Shaping a nanobody against a NUDIX hydrolase

A tryptophan flanked by prolines marks the binding site on this target, a NUDIX hydrolase from Micrococcales. It sits in a loop, while strands bearing several arginines form another part of the site.

The target sequence: MPGDHRQDADGPRLIDARDDPPWLPPGSRAEIWASSAAPRPTGLVRLALRRDDAVFCAPREDGRLDLPTRAVAPDDPDGHGAARALARDILGEPGALTGPIGFVRNVVPDPDAGYPWPVPLAHFTLWAATGGPAVPGEWLPLAVDSPLRDQHWFPLLAS

The starting nanobody: QVQLQESGGGLVQAGGSLRLSCAVSGSISSIDAVGWYRQAPGKQREFVASIILAGWTNYRDSVKGRFTISRDNAKNTVYLQMNSLKPEDTAVYYCNAQDARGAGGRGSDQYWGQGTQVTVSS

Modelled complex:
């Protein structure tokens, strides 16, 4: 059958890039990539639990709704361990995790004082999952006028 | 709901050492970068050092080699070991935490401690 060994053969696909984004040091680029592979180093993972045109969001400590997240520990450079732990926390089982679907990449050749992430590359990876959430939260729409539309990762979920 | 508690400041003679601590508590699962800034009277607040959960560190050039930032992830505490202190290191030192959810995007939140005074006498 065609494609069974070639699901990742095409490699990552660039979705968007922004030169000189105001939140990064001068001369930097923010990139958004669709990919089924988790890059290194990864600093944070996000969980995309999708249902139709919506994604599950949990309240942050101040009540704002966001995708569930987990920072990545030292012995987990691609974030797979963090993604499994996050799936366990949100869904009750790590087996519901279906894999990476993309990442945001900071390309920072000349960091300024106070830029805390790895150089020249840092990654923040989005992982898909299935199932029902085991924690409180809400399903937010992914339409063009979504309340999530200004999130840097949003193009990965909005077709 | 993220709380930062600094400790370890004080008065020390030039050439001496101090260790600052910043205990991070609350809803911290997405807090990634923790670091130190300092502000001397009449000057702008300036970056000193940072460390992310995964262990990557950054330092202001003027403190590199003298200061060492480290992190105890089990205690959610970040330390700044300050050696070979100079009078120009005198400042209020502030702990700063940044969540990785903004990852250089608009949604990044920053949190600040109340500061601890470091005074280096000549």
């Amino acid at each position: 059958m065609p494609g069974d060994h070639r699901q990742d053969a095409d490699g990552p696909r660039l979705i968007d890039a922004r030169d000189d984004p105001p939140w990064l040091p001068p001369g930097s680029r923010a990139e958004i990539w669709a990919s089924s592979a988790a890059p290194r180093p990864t600093g944070l993972v996000r969980l995309a639990l999708r249902r139709d045109d919506a994604v599950f969001c949990a309240p942050r400590e101040d009540g704002r709704l966001d995708l569930p997240t987990r920072a990545v520990a030292p012995d987990d450079p691609d974030g797979h361990g963090a993604a499994r732990a996050l799936a366990r926390d949100i869904l009750g089982e790590p087996g519901a995790l279906t894999g990476p679907i993309g990442f945001v990449r900071n390309v920072v050749p000349d960091p300024d004082a106070g830029y805390p992430w790895p150089v020249p590359l840092a990654h923040f990876t989005l992982w898909a999952a299935t199932g029902g959430p085991a924690v409180p939260g809400e399903w937010l729409p992914l339409a063009v006028d979504s309340p999530l539309r200004d999130q840097h990762w949003f193009p990965l979920l909005a077709s | 709901q993220v709380q930062l508690q600094e400790s370890g400041g004080g008065l020390v003679q030039a050439g001496g050492s101090l260790r600052l601590s910043c205990a991070v508590s609350g809803s911290i699962s997405s807090i990634d970068a923790v670091g130190w800034y300092r502000q001397a009277p009449g000057k702008q607040r300036e970056f000193v050092a940072s460390i992310i959960l995964a262990g990557w560190t950054n330092y202001r050039d003027s403190v590199k080699g003298r200061f060492t930032i480290s992190r105890d992830n089990a205690k959610n505490t970040v330390y700044l070991q300050m050696n070979s202190l100079k009078p120009e290191d005198t400042a209020v030192y502030y702990c700063n935490a940044q969540d990785a959810r903004g990852a250089g995007g608009r949604g990044s939140d920053q949190y600040w401690g109340q500061g601890t005074q470091v005074t280096v006498s000549s």

All structures here are computed, and the effect of each change is inferred from prediction rather than measured. Numbering runs sequentially along each chain, not by an antibody scheme. Every change is made in the binder, on the running best, which at first is the starting nanobody.

Does D99->F, in the CDR3 loop, reduce predicted affinity for the target? Yes, it seems to fall sharply. The aspartate forms a salt bridge with target R60, which phenylalanine cannot do, and the variant finds no reliable placement.

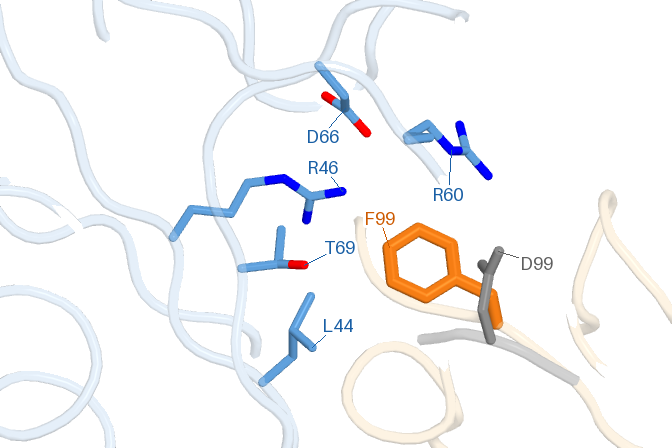
D99->F is laid onto the earlier pose, with the old side chain gray, the new one orange and target residues, including R46 and R60, blue. Throughout, dashed lines are the polar contacts of just the one model drawn; the discussion ignores those that don't recur across predictions.

How does S29->Y, in CDR1, alter the modelled interaction? It is greatly diminished. The serine's backbone hydrogen-bonds to that of target A71, whereas the tyrosine only grazes target E61. The pose shifts, and hydrogen bonds from binder S30 and D32 to target T69 and W117 disappear. The ring may be too bulky for the original arrangement.

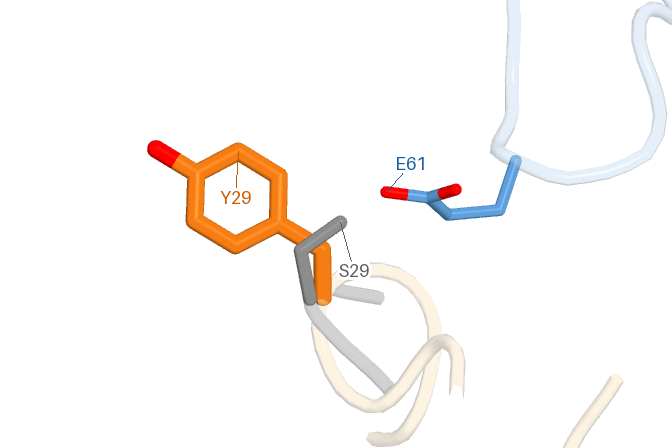
S29->Y appears near target E61, with the old binder laid onto the new pose.

Would one anticipate Q98->F/A103->G, both in CDR3, to bind less well than the running best? No, better binding is predicted, and this design becomes the running best. Binder Q98 only skims the target's tryptophan loop, while F98 rests against its P116, a pairing that suits aromatic rings. Binder G103 keeps a backbone hydrogen bond to target N106, adds one to Y115 and gives up packing on H152. Neither change can be credited alone. The pose shifts and the bonds from binder S30 and D32 vanish here too, so they appear dispensable.

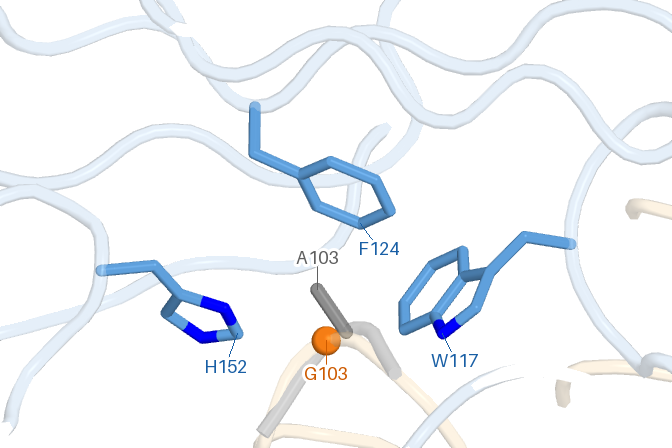
A103->G is shown with target W117, F124 and H152.

Does D99->W lower the computed affinity? Yes, steeply. The salt bridge to target R60 is forfeited, and no dependable pose emerges. An aromatic ring can stack against arginine, but apparently that does not replace the charge here.

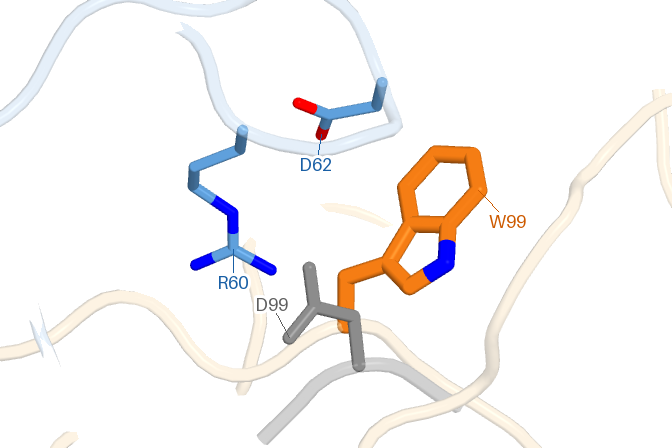
D99->W is shown with target R60 and D62.

What does G102->R/R106->Q, in CDR3, do to the predicted interaction? It weakens it severely. In the running best, the backbone of G102 hydrogen-bonds to target H152, and binder R106 lies against target W23 and L24, bonding to their backbones. The variant cannot be placed with confidence. A new positive charge near the target's arginines could be responsible, as could the loss of R106.

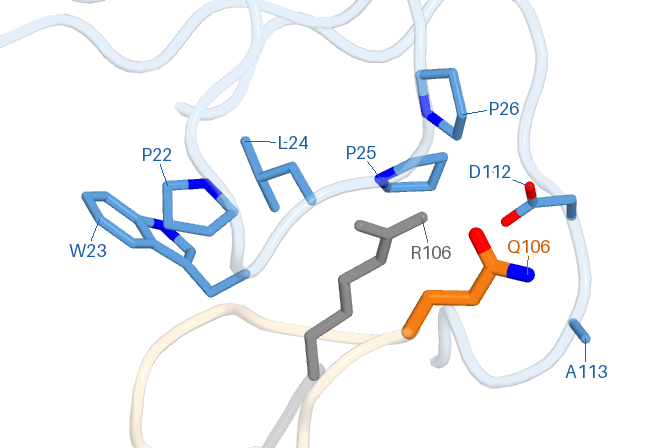
R106->Q is shown with target W23, L24, P25 and nearby residues.

Should R101->L, in CDR3, be expected to bind less well? Yes, much weaker binding is anticipated. The arginine packs against target L44 and makes a backbone hydrogen bond to target R46, while leucine merely brushes target R60 and H152. Removing a positive charge near R60 might look helpful, but the arginine's contacts seem to outweigh that repulsion.

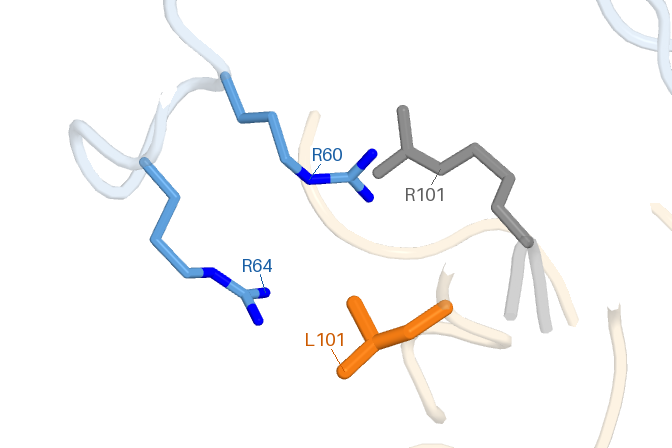
R101->L appears near target R60 and R64, with the old binder laid onto the new pose.

Does S30->N, in CDR1, reduce predicted affinity? No, it seems steady, and the change is not kept. Serine scarcely reaches target E61, and asparagine makes only glancing contact with target R60, E61 and D62. Binder R101 loses its backbone bond to target R46 at no evident cost.

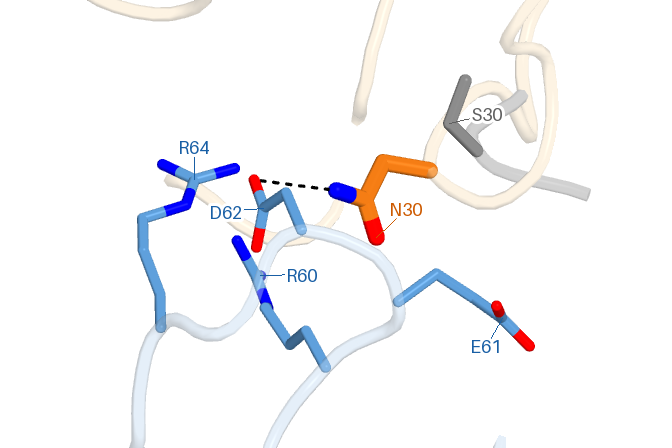
S30->N is shown with target R60, E61, D62 and R64.

How does I52->V/R106->Y affect the modelled interaction? It is much diminished, with no trustworthy pose. Binder I52, in CDR2, sits against target P116 and W117, and valine offers less surface to cover them. Tyrosine may also fit poorly where R106 meets target W23 and L24. The two effects cannot be separated.

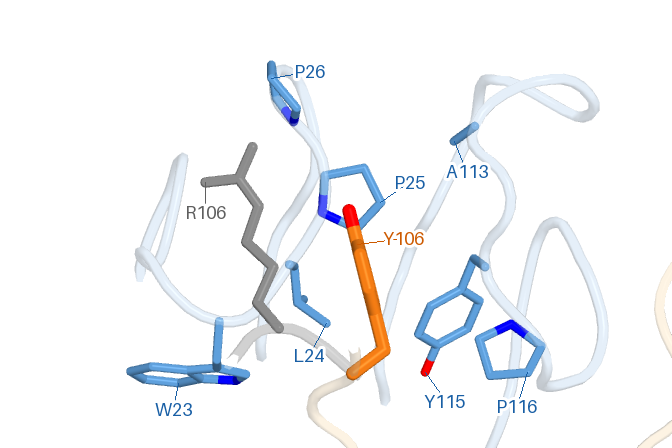
R106->Y is laid onto the earlier pose, near target W23, L24, P25 and Y115.

Would one anticipate weaker binding from I52->D? Yes, far weaker binding is predicted, and the binder's placement becomes uncertain. Isoleucine suits the nonpolar rings of target P116 and W117, whereas aspartate would probably have to shed water there without gaining a charged partner.

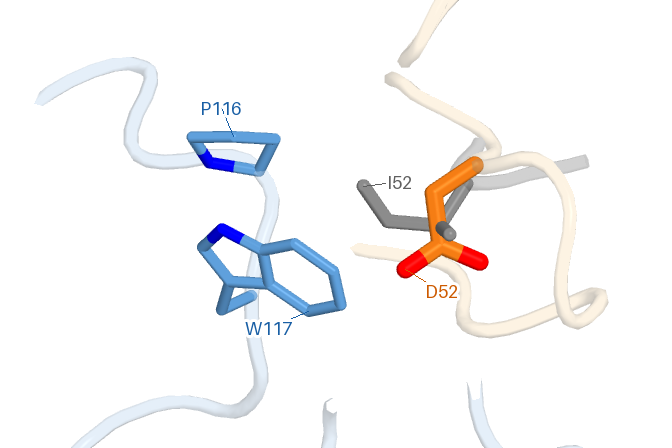
I52->D is laid onto the earlier pose, beside target P116 and W117.

Does G102->D reduce the computed affinity? No, it seems to increase, and the change is carried forward. In place of glycine's backbone bond to target H152, aspartate forms a salt bridge with target R60. This attraction apparently outweighs the like charge of nearby target D66.

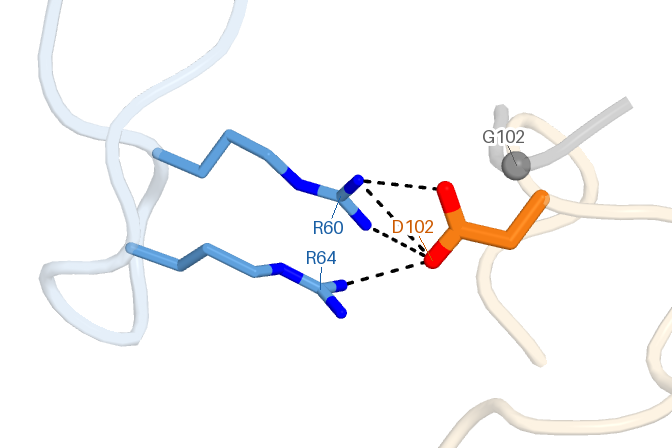
G102->D is shown with target R60 and R64.

How does I31->S, in CDR1, alter the predicted interaction? It is enhanced, giving a new running best. Isoleucine has no consistent target contact, and serine lightly touches target L44, A71 and W117. Binder R101 gains a hydrogen bond to target T69, while binder S50 loses its packing on target P116. The benefit may be indirect, since the serine's own contacts hardly explain it.

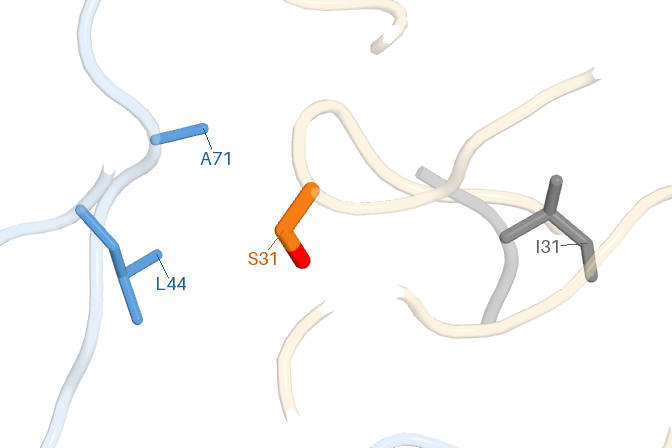
I31->S appears near target L44 and A71, with the old binder laid onto the new pose.

Is D99->Y expected to bind less well than the running best? Yes, weaker binding is anticipated. Tyrosine gives up the salt bridge to target R60 and finds no lasting partner. Binder D102 also loses a bridge to target R64 that it makes in the running best. New backbone bonds elsewhere in CDR3 do not appear to compensate.

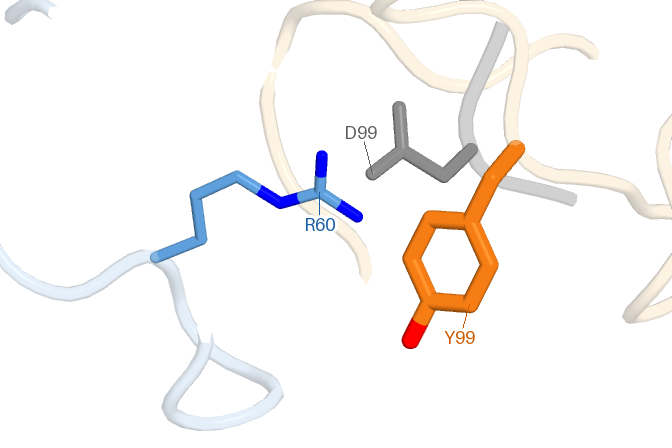
D99->Y is shown with target R60.

Does Y59->F, in CDR2, lower predicted affinity? No, it seems unchanged, and the tyrosine stays. Either ring only skirts target P111 and D112, so the hydroxyl probably contributes little.

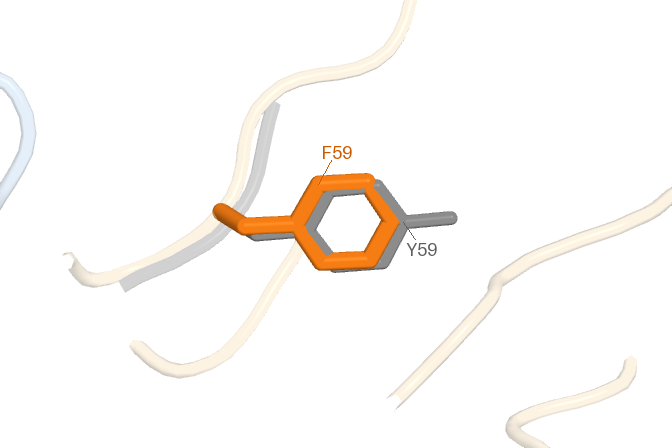
Y59->F is shown with no target residue close enough to draw.

What does D99->I/D102->M do to the modelled interaction? It diminishes it greatly. The aspartates' salt bridges, both to target R60 and one also to R64, are gone. Isoleucine makes no stable contact, though methionine packs against target L44 and T69 and bonds through its backbone to R46. Nonpolar packing seems a poor exchange for charge pairing here.

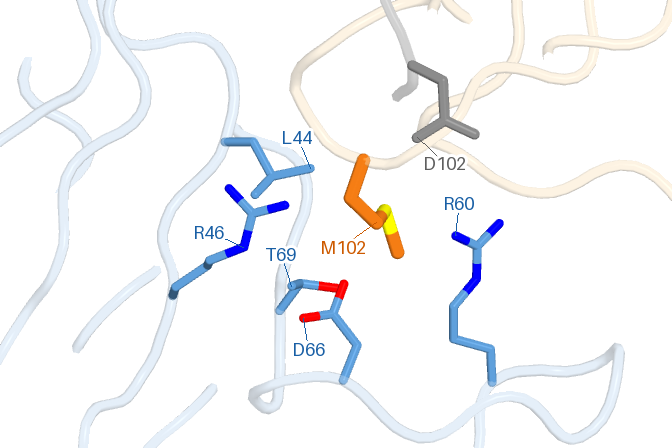
D102->M appears with target L44, R46, R60 and T69, with the old binder laid onto the new pose.

Would one anticipate A100->V/R106->M, both in CDR3, to bind less well? Yes, weaker binding is predicted. Valine packs against target P116 and W117 but lacks alanine's backbone hydrogen bond to W117. Methionine keeps the arginine's contacts with target W23, L24 and P25 and adds G114 and Y115, while binder R101 loses its bond to target T69. The lost hydrogen bonds may matter more than the added packing, though neither change is tested alone.

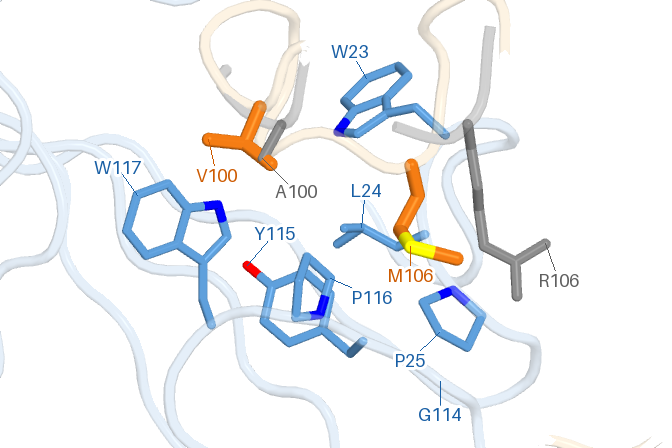
A100->V/R106->M is shown with target W23, L24, P25, Y115, P116 and W117.

The best design overall carries Q98->F/A103->G, G102->D and I31->S, and is predicted to bind far better than the start, with a confidently modelled interface.

Its sequence: QVQLQESGGGLVQAGGSLRLSCAVSGSISSSDAVGWYRQAPGKQREFVASIILAGWTNYRDSVKGRFTISRDNAKNTVYLQMNSLKPEDTAVYYCNAFDARDGGGRGSDQYWGQGTQVTVSS

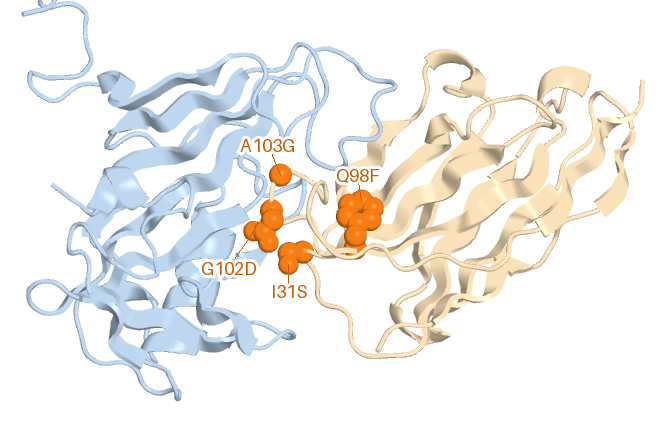
The final complex shows the target in pale blue and the binder in pale orange, with side chains that differ from the start as orange spheres.

What, then, does this target want from a binder? The predictions favor aspartates at binder positions 99 and 102, facing target R60 and R64, along with an arginine at 101 that reaches target L44, E61 and T69. Around target P116 and W117 they favor nonpolar side chains, supplied by binder I52, W56, F98 and A100, while binder N58 hydrogen-bonds to the loop's backbone. Small residues suit binder positions 31 and 103, although G103 is tested only together with F98.

The predictions disfavor aromatic or nonpolar replacements for binder D99, aspartate at 52, leucine at 101 and tyrosine at 29. They also lean toward keeping binder R106 against target W23, L24 and P25: every design that replaces it fares worse, though each carries a second change.